Side-chain swaps in a minibinder against a Hyphomicrobiales ferritin

The starting design is a helical minibinder of 79 residues, modelled with its third and fourth helices lying against the C-terminal region of a ferritin from Hyphomicrobiales.

Starting design: GKEERRAIMEEALDALADHASGEEAEELRRRLNEVDDSDEAGPIRVASDIASAMFRRFFEEPPSEETKEIFRSLMALLD

Target ferritin: MTNTRDRVLNELMNMEYVAQYHYMQAAAWAASHNLDGCCNFLLKHAMEEHSHVIRIFKHLTDLGVEAKFSSIEAPVISANDVEGLFSLMYEHENKVTIAYDDAIETILAEKDHQTFQFLQWFVKEQHEEMALFRRILDKIRLIGSGPHSRYMFDLEIEKIANKS

The predicted pose of the binder on its target:
Amino acid sequence: MTNTRDRVLNELMNMEYVAQYHYMQAAAWAASHNLDGCCNFLLKHAMEEHSHVIRIFKHLTDLGVEAKFSSIEAPVISANDVEGLFSLMYEHENKVTIAYDDAIETILAEKDHQTFQFLQWFVKEQHEEMALFRRILDKIRLIGSGPHSRYMFDLEIEKIANKS
Amino acid sequence: GKEERRAIMEEALDALADHASGEEAEELRRRLNEVDDSDEAGPIRVASDIASAMFRRFFEEPPSEETKEIFRSLMALLD
């Protein structure tokens, strides 16, 4: 049992819970702005983040390590429009990506190849998340910010949510 | 005016057909030809459906800059 491995895995697990909270608050923002499609997409994405929490939790349990949950600060969504909302989500995903990169550097310094292997799944997931949100932002910027643009984007983002 | 609106919508339908959406583009063109121009609601609904079809395609393949400009012109009618 290594203190470093257990600390890193717990930190990443709690970070995924923070990510879930951010997506939940973003969904609430969308709902309060009559963006039901965005709300549905963000709620489903929050559930995906929860599955990441569970994946690390199960790995810790397999190692005989008690998972440790930390206090979580309330997320703050400071968005004025759909582009702002998704830009905040993209920025958060980038922070998560950096956290996994830093964790892997630490784990490799410990020569912990099993943890390195376990974390590669998340590296791939983060690449896909970053690509997804970049494509979404590109489409928001293309469609524009008018009332019809907003309504039409909301309809299309819901179709994406229902396919996943 | 009404003539400019129709021209923009026709140009958008041509772009939509070029992106392997020919069947959908023909259906939308039929609807455009059948719309009652005496009421603004009909033409706007068709314009909205054309825009939605184009936007859906943009999620599948990146549009050219020309197609983006056509789309922006169409969205200006709606907003």
């Amino acid at each position: 049992m290594t203190n470093t491995r257990d600390r890193v895995l717990n930190e990443l697990m709690n970070m995924e819970y923070v990510a879930q909270y951010h997506y939940m608050q973003a969904a609430a923002w969308a709902a309060s702005h009559n963006l039901d499609g965005c709300c549905n997409f963000l709620l489903k994405h929050a559930m995906e983040e929860h599955s990441h929490v569970i994946r690390i939790f199960k790995h810790l349990t397999d190692l005989g390590v008690e998972a440790k949950f930390s206090s979580i600060e309330a997320p703050v969504i400071s968005a004025n429009d759909v582009e702002g909302l998704f830009s905040l989500m993209y920025e958060h995903e980038n922070k998560v990506t950096i956290a996994y990169d830093d964790a892997i550097e630490t784990i490799l310094a410990e020569k912990d190849h099993q943890t390195f292997q376990f974390l590669q799944w998340f590296v791939k997931e983060q690449h896909e998340e970053m690509a997804l949100f970049r494509r979404i932002l590109d489409k928001i910027r293309l469609i524009g910010s008018g009332p019809h643009s907003r309504y039409m984007f909301d309809l299309e983002i819901e179709k994406i949510a229902n396919k996943s | 005016g009404k003539e400019e609106r129709r021209a923009i919508m026709e140009e958008a339908l041509d772009a939509l057909a070029d992106h392997a959406s020919g069947e959908e583009a023909e259906e939308l063109r039929r609807r455009l030809n059948e719309v009652d121009d005496s009421d603004e609601a009909g033409p706007i609904r068709v314009a909205s459906d054309i825009a939605s079809a184009m936007f859906r395609r943009f999620f599948e393949e990146p549009p050219s800059e020309e197609t983006k400009e056509i789309f922006r012109s169409l969205m200006a009618l709606l907003d």

From helix 3, the binder's S48, A51, S52, F55, R56, F58 and F59 face the target, joined by K68, F71, M75 and L78 from helix 4 and by the terminal D79. They meet a mostly helical surface, where the target's nonpolar L142, I143, M152, F153 and I160 lie among its polar K139, H148, S149, E156 and K159. All structures and outcomes here are computed rather than measured, with each effect on binding judged by how a structure prediction rates the interface.

Step 1. The swap A51K replaces a small helix 3 residue that rests against the target's M152. Predicted binding is far weaker, and the starting design stays. The variant cannot be placed reliably on the target, so its contacts are unknown. A long, charged lysine probably fits poorly where a methyl group meets methionine.

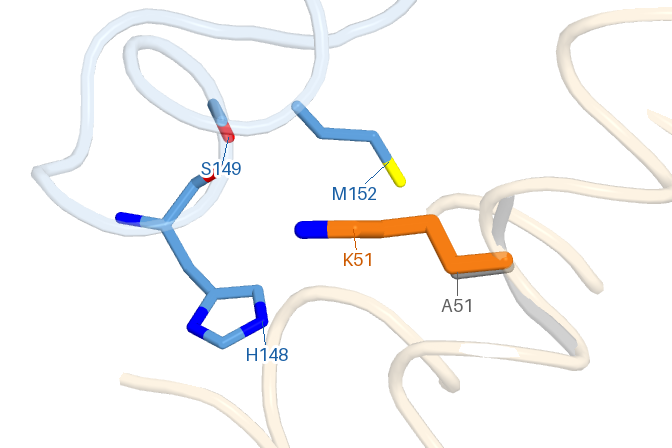
A51K laid onto the earlier design's pose near target H148, S149 and M152, with the old side chain gray, the new one orange and target residues blue. Each close-up shows one of several predicted models, with close polar atoms joined by dashes; the description keeps to bonds found in a majority of the models.

Step 2. F55R and F59Q change two helix 3 rings together. The binder's F55 touches target K139, I143, F153 and E156, while its F59 touches K139 and I160. The pair is predicted to be very harmful and is dropped. No dependable arrangement of the complex emerges. Polar chains presumably cover this largely nonpolar patch less well than rings do, but the damage cannot be assigned to either swap alone.

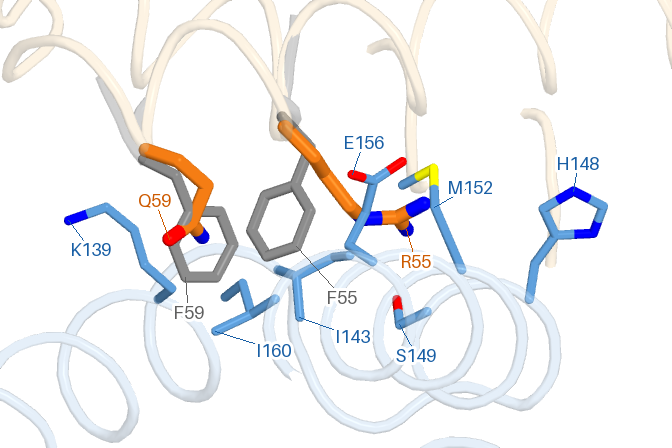
F55R and F59Q laid onto the earlier design's pose, with target residues including K139, I143, E156 and I160.

Step 3. D79N alters the binder's last residue, which lies against target G146 and H148 and hydrogen-bonds to the backbone of H148 and S149 and to the S149 side chain. The variant ranks higher and becomes the best design so far. Asparagine keeps those hydrogen bonds and now touches G146 and P147. The contacts do not clearly explain the gain, though a neutral amide may give up its surrounding water more easily than a carboxylate.

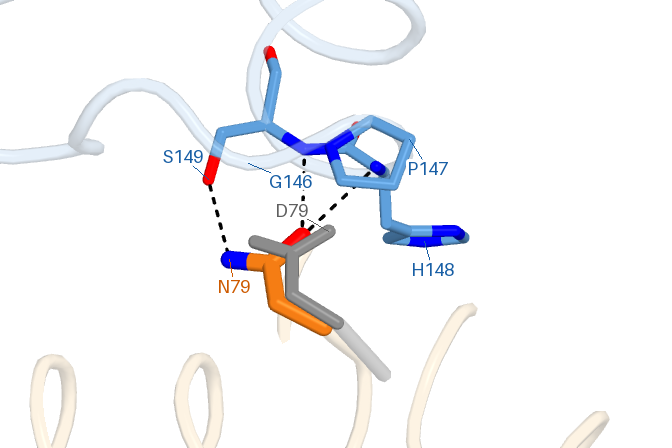
D79N beside target G146, P147, H148 and S149.

Step 4. F59W enlarges the helix 3 ring that leans on target K139 and I160. Predicted affinity is higher, and the swap is carried forward. Tryptophan retains those partners and also reaches the target's I136, while a backbone hydrogen bond links it to R135. The broader indole likely covers more of the nonpolar surface.

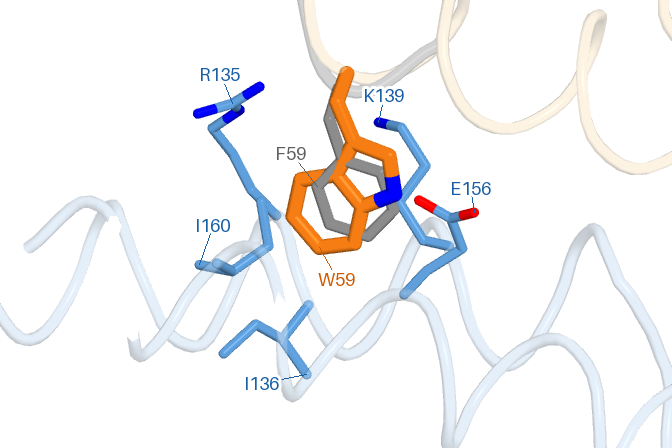
F59W among target R135, I136, K139, E156 and I160.

Step 5. E11R reverses a charge on the binder's helix 1, at a residue with no lasting contact with the target. The ranking is about the same, and the swap is not kept. Arginine finds no steady partner either, which probably explains the indifference.

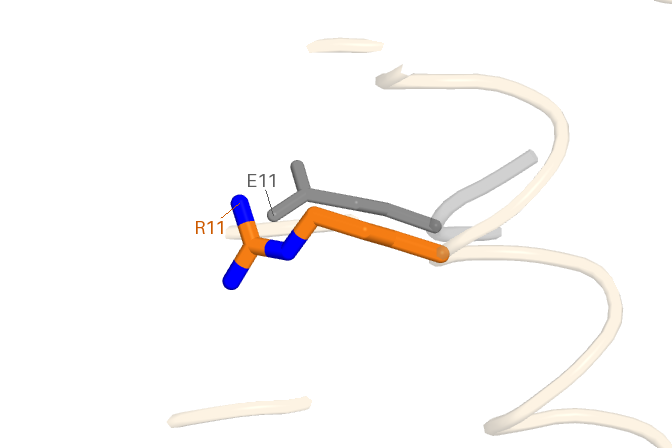
E11R, with no target residue near enough to draw.

Step 6. F55Y and P62E come together. The binder's F55 sits against target K139, I143, F153 and E156, whereas its P62, in the loop after helix 3, has no regular partner. The pair is predicted to stabilize the complex, and both swaps join the best design so far. Tyrosine preserves the ring's contacts, adds target M152 and hydrogen-bonds to the K139 backbone, while E62 forms a salt bridge with the same lysine. Elsewhere, binder W59 gains contact with target F153, and binder R72 loses contact with target L142. Either new polar interaction could account for the improvement, and their shares cannot be separated.

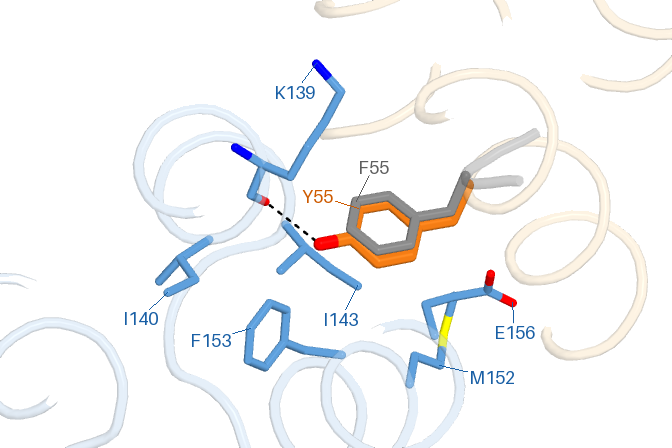
F55Y with target K139, I140, I143, M152, F153 and E156.

Step 7. S52R puts a long, basic chain in place of a helix 3 serine that only grazes the target's M152. The swap is predicted to be harmless but brings no gain, so serine stays. Arginine lies along M152, and the target's H148 gains a backbone hydrogen bond with binder L78 while losing its bond to binder S48. These changes may roughly cancel.

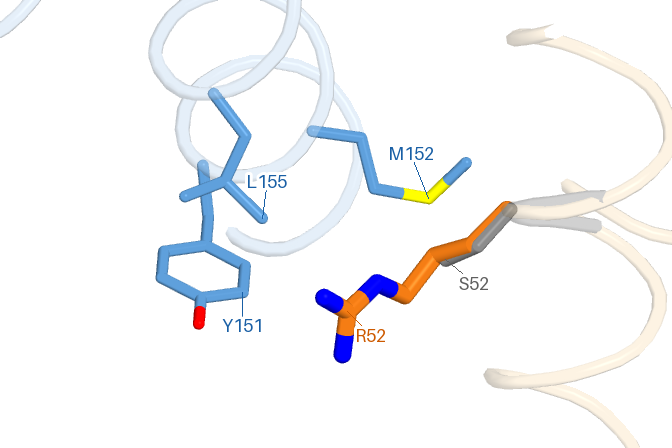
S52R next to target Y151, M152 and L155.

Step 8. F58E introduces an acid where a helix 3 ring covers target K139 and L142. The variant ranks far lower and is set aside. Glutamate still touches L142 and makes a backbone hydrogen bond with K139, and binder R72 regains contact with L142. However, the packing against K139 is gone, and no salt bridge takes its place. This spot seems to need a nonpolar cover for the leucine and for the lysine's hydrocarbon stem.

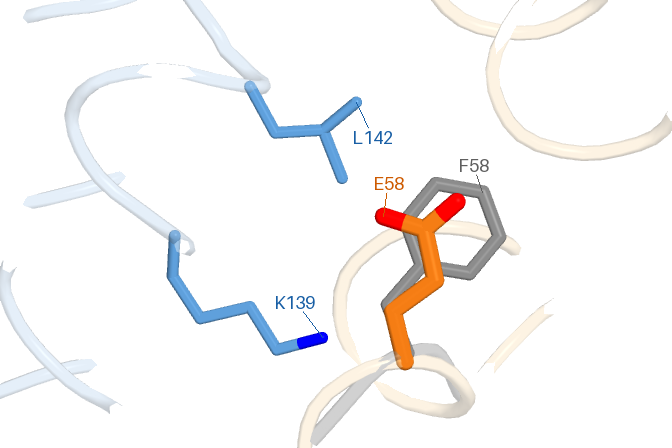
F58E beside target K139 and L142.

Step 9. E3A removes an acidic group near the start of helix 1, where the binder does not consistently meet the target. Predicted binding is essentially unchanged, and E3 remains. Alanine likewise stays out of the interface, so this charge appears to matter little.

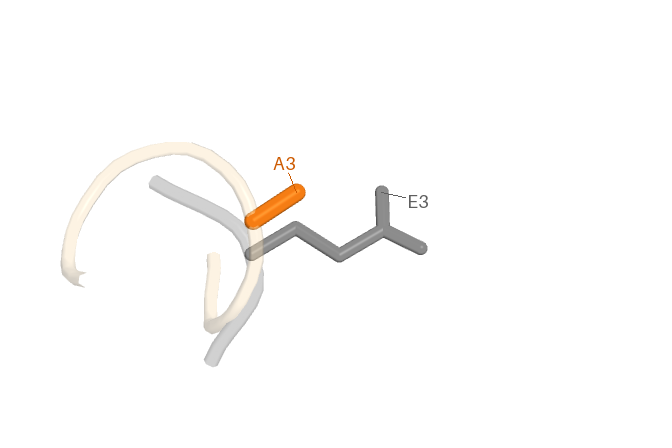
E3A, with no target residue within drawing distance.

Step 10. F71V shrinks a helix 4 residue that spans the target's L142 and I143. Predicted affinity is lower, and phenylalanine is retained. Valine reaches only L142. Nearby, binder Y55 picks up L142, and binder F58 loses its contact with target K139. Since valine is also hydrophobic, the loss likely reflects its shorter reach.

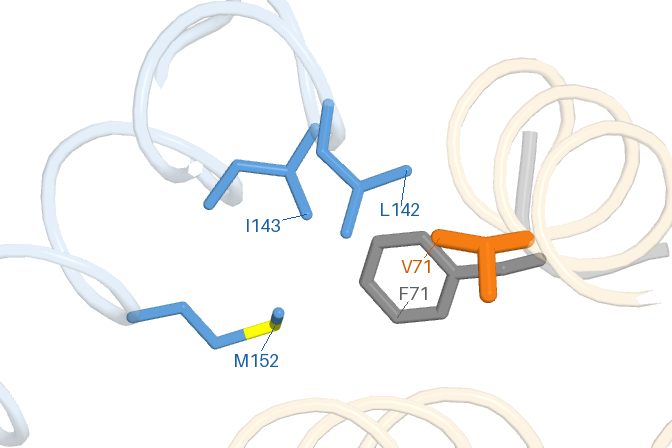
F71V facing target L142, I143 and M152.

Step 11. L13A trims a helix 1 leucine that has no persistent partner on the target. The variant ranks about level with the best design so far and is not adopted. Alanine has no such partner either, and the modelled interface seems insensitive to it. This does not establish whether the free binder would fold equally well.

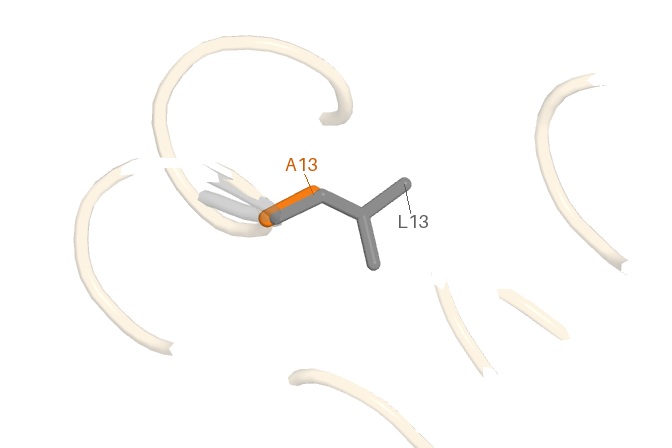
L13A, with no target residue close enough to appear.

Step 12. E62L and N79G alter two loop positions of the binder. E62 pairs with target K139, while N79 touches target G146 and hydrogen-bonds to H148 and S149. Together the swaps are predicted to destabilize the complex greatly, and neither is kept. Leucine makes no steady contact, and glycine merely brushes G146, P147 and H148. Binder S48 also loses its hydrogen bond to H148, although binder L78 gains a backbone one. The lost polar links are the likely cause, but the cost of each swap is unresolved.

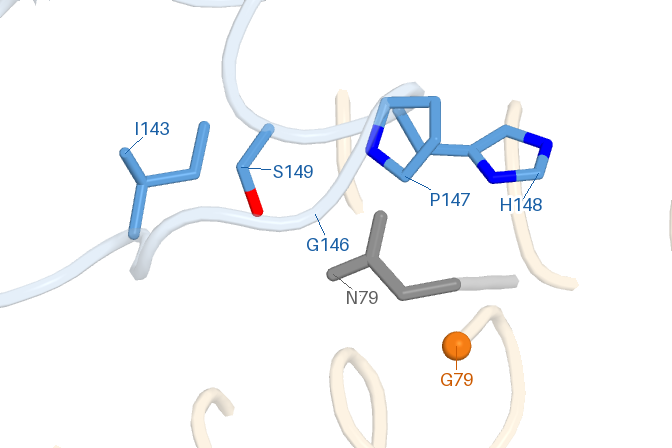
N79G near target I143, G146, P147, H148 and S149.

Step 13. S73R adds a positive charge on helix 4, replacing a serine that does not regularly touch the target. The predicted effect is neutral, so the best design so far stands. Arginine gains no lasting contact despite its length, which suggests that this position points away from the interface.

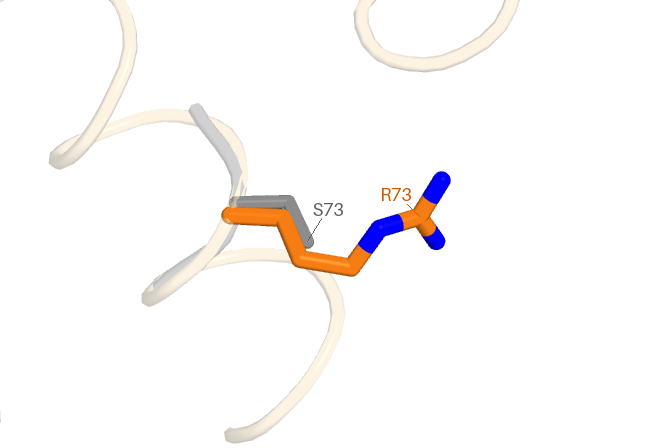
S73R, with no target residue near enough to show.

Step 14. W59D exchanges the helix 3 indole for a short acid. The tryptophan touches target I136, K139, F153, E156 and I160 and has a backbone hydrogen bond with R135. Predicted binding becomes much weaker, and tryptophan stays. Aspartate holds on only to K139, with which it forms a salt bridge, and it sits near the like charge of E156. Meanwhile, binder E62 loses its salt bridge to K139, and binder F58 its contact with that lysine. The new ion pair apparently just displaces an existing one, at the price of broad nonpolar coverage.

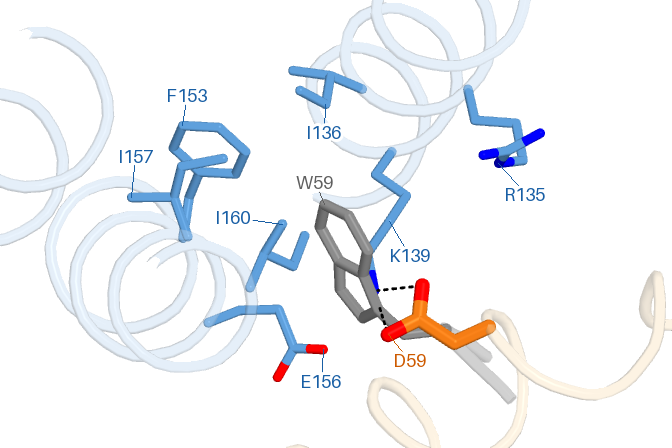
W59D with target residues including R135, I136, K139, F153, E156 and I160.

Step 15. M75D replaces a helix 4 methionine nestled among target I143, H148, S149 and M152. The swap is predicted to be severely harmful and is discarded. Aspartate hydrogen-bonds to the target's S149 and G144 backbone but gives up the methionine's packing. In addition, binder A51 parts from target M152, and binder N79 loses its bonds to the H148 and S149 backbone. A short, charged group probably leaves this nonpolar space unfilled and unsettles its neighbours.

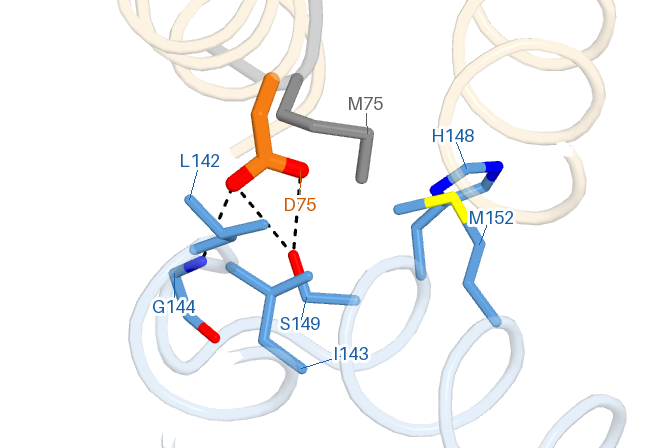
M75D among target L142, I143, G144, H148, S149 and M152.

Step 16. A41E on helix 3 and E69D on helix 4 change binder residues that lack any sustained contact with the target. Predicted affinity hardly moves, and the pair is not carried forward. Neither new side chain engages the target, so both positions probably lie outside the binding face.

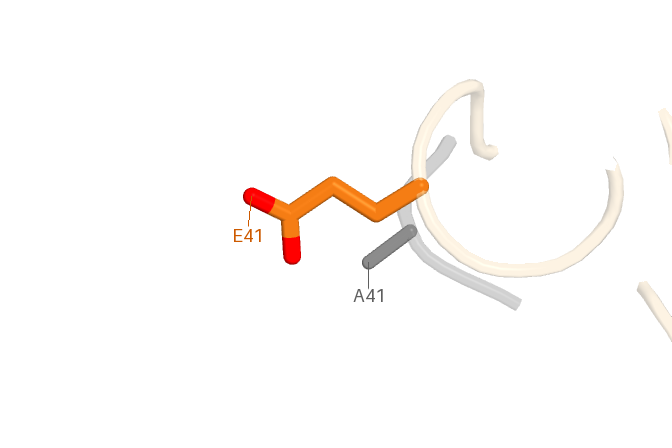
A41E, with no target residue close enough to draw.

The best design overall carries F55Y, F59W, P62E and D79N. It ranks far higher than the starting design, and its interface is predicted with confidence.

Final design: GKEERRAIMEEALDALADHASGEEAEELRRRLNEVDDSDEAGPIRVASDIASAMYRRFWEEEPSEETKEIFRSLMALLN

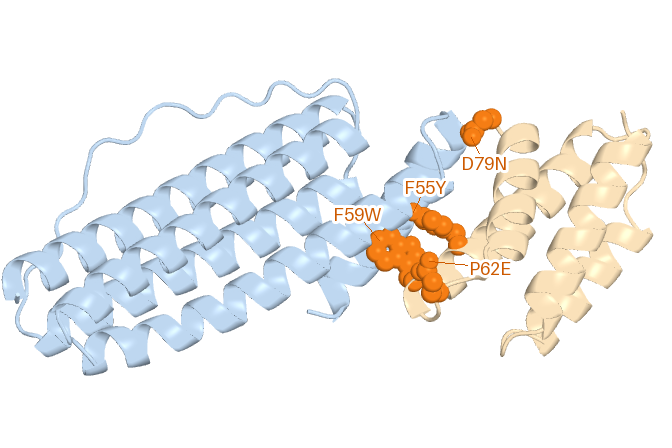
The whole final complex, with the target pale blue, the binder pale orange and the side chains that differ from the start as orange spheres.

Against this ferritin, the predictions favor a binder with large, mostly aromatic side chains at the centre of the interface. Binder W59 covers the patch around target I136, F153 and I160, and Y55 lies over target I143, M152 and F153. Binder F58 covers target K139 and L142, F71 spans L142 and I143, and M75 fills the space beside I143 and M152. At binder position 51, also against M152, a small alanine is much preferred to lysine.

Around that centre, the predictions favor well-placed polar groups. A neutral amide at binder position 79 hydrogen-bonds to target H148 and S149, while binder Y55 and E62, favored as a pair, engage the backbone and charge of target K139. The swaps tried at binder positions 3, 11, 13, 41, 52, 69 and 73 make little predicted difference. The changes to avoid are shrinking F71, removing the polar links at 62 and 79 together, replacing the rings at 55 and 59 together with polar chains, and putting charge at 51, 58, 59 or 75, even where it brings a new hydrogen bond or salt bridge.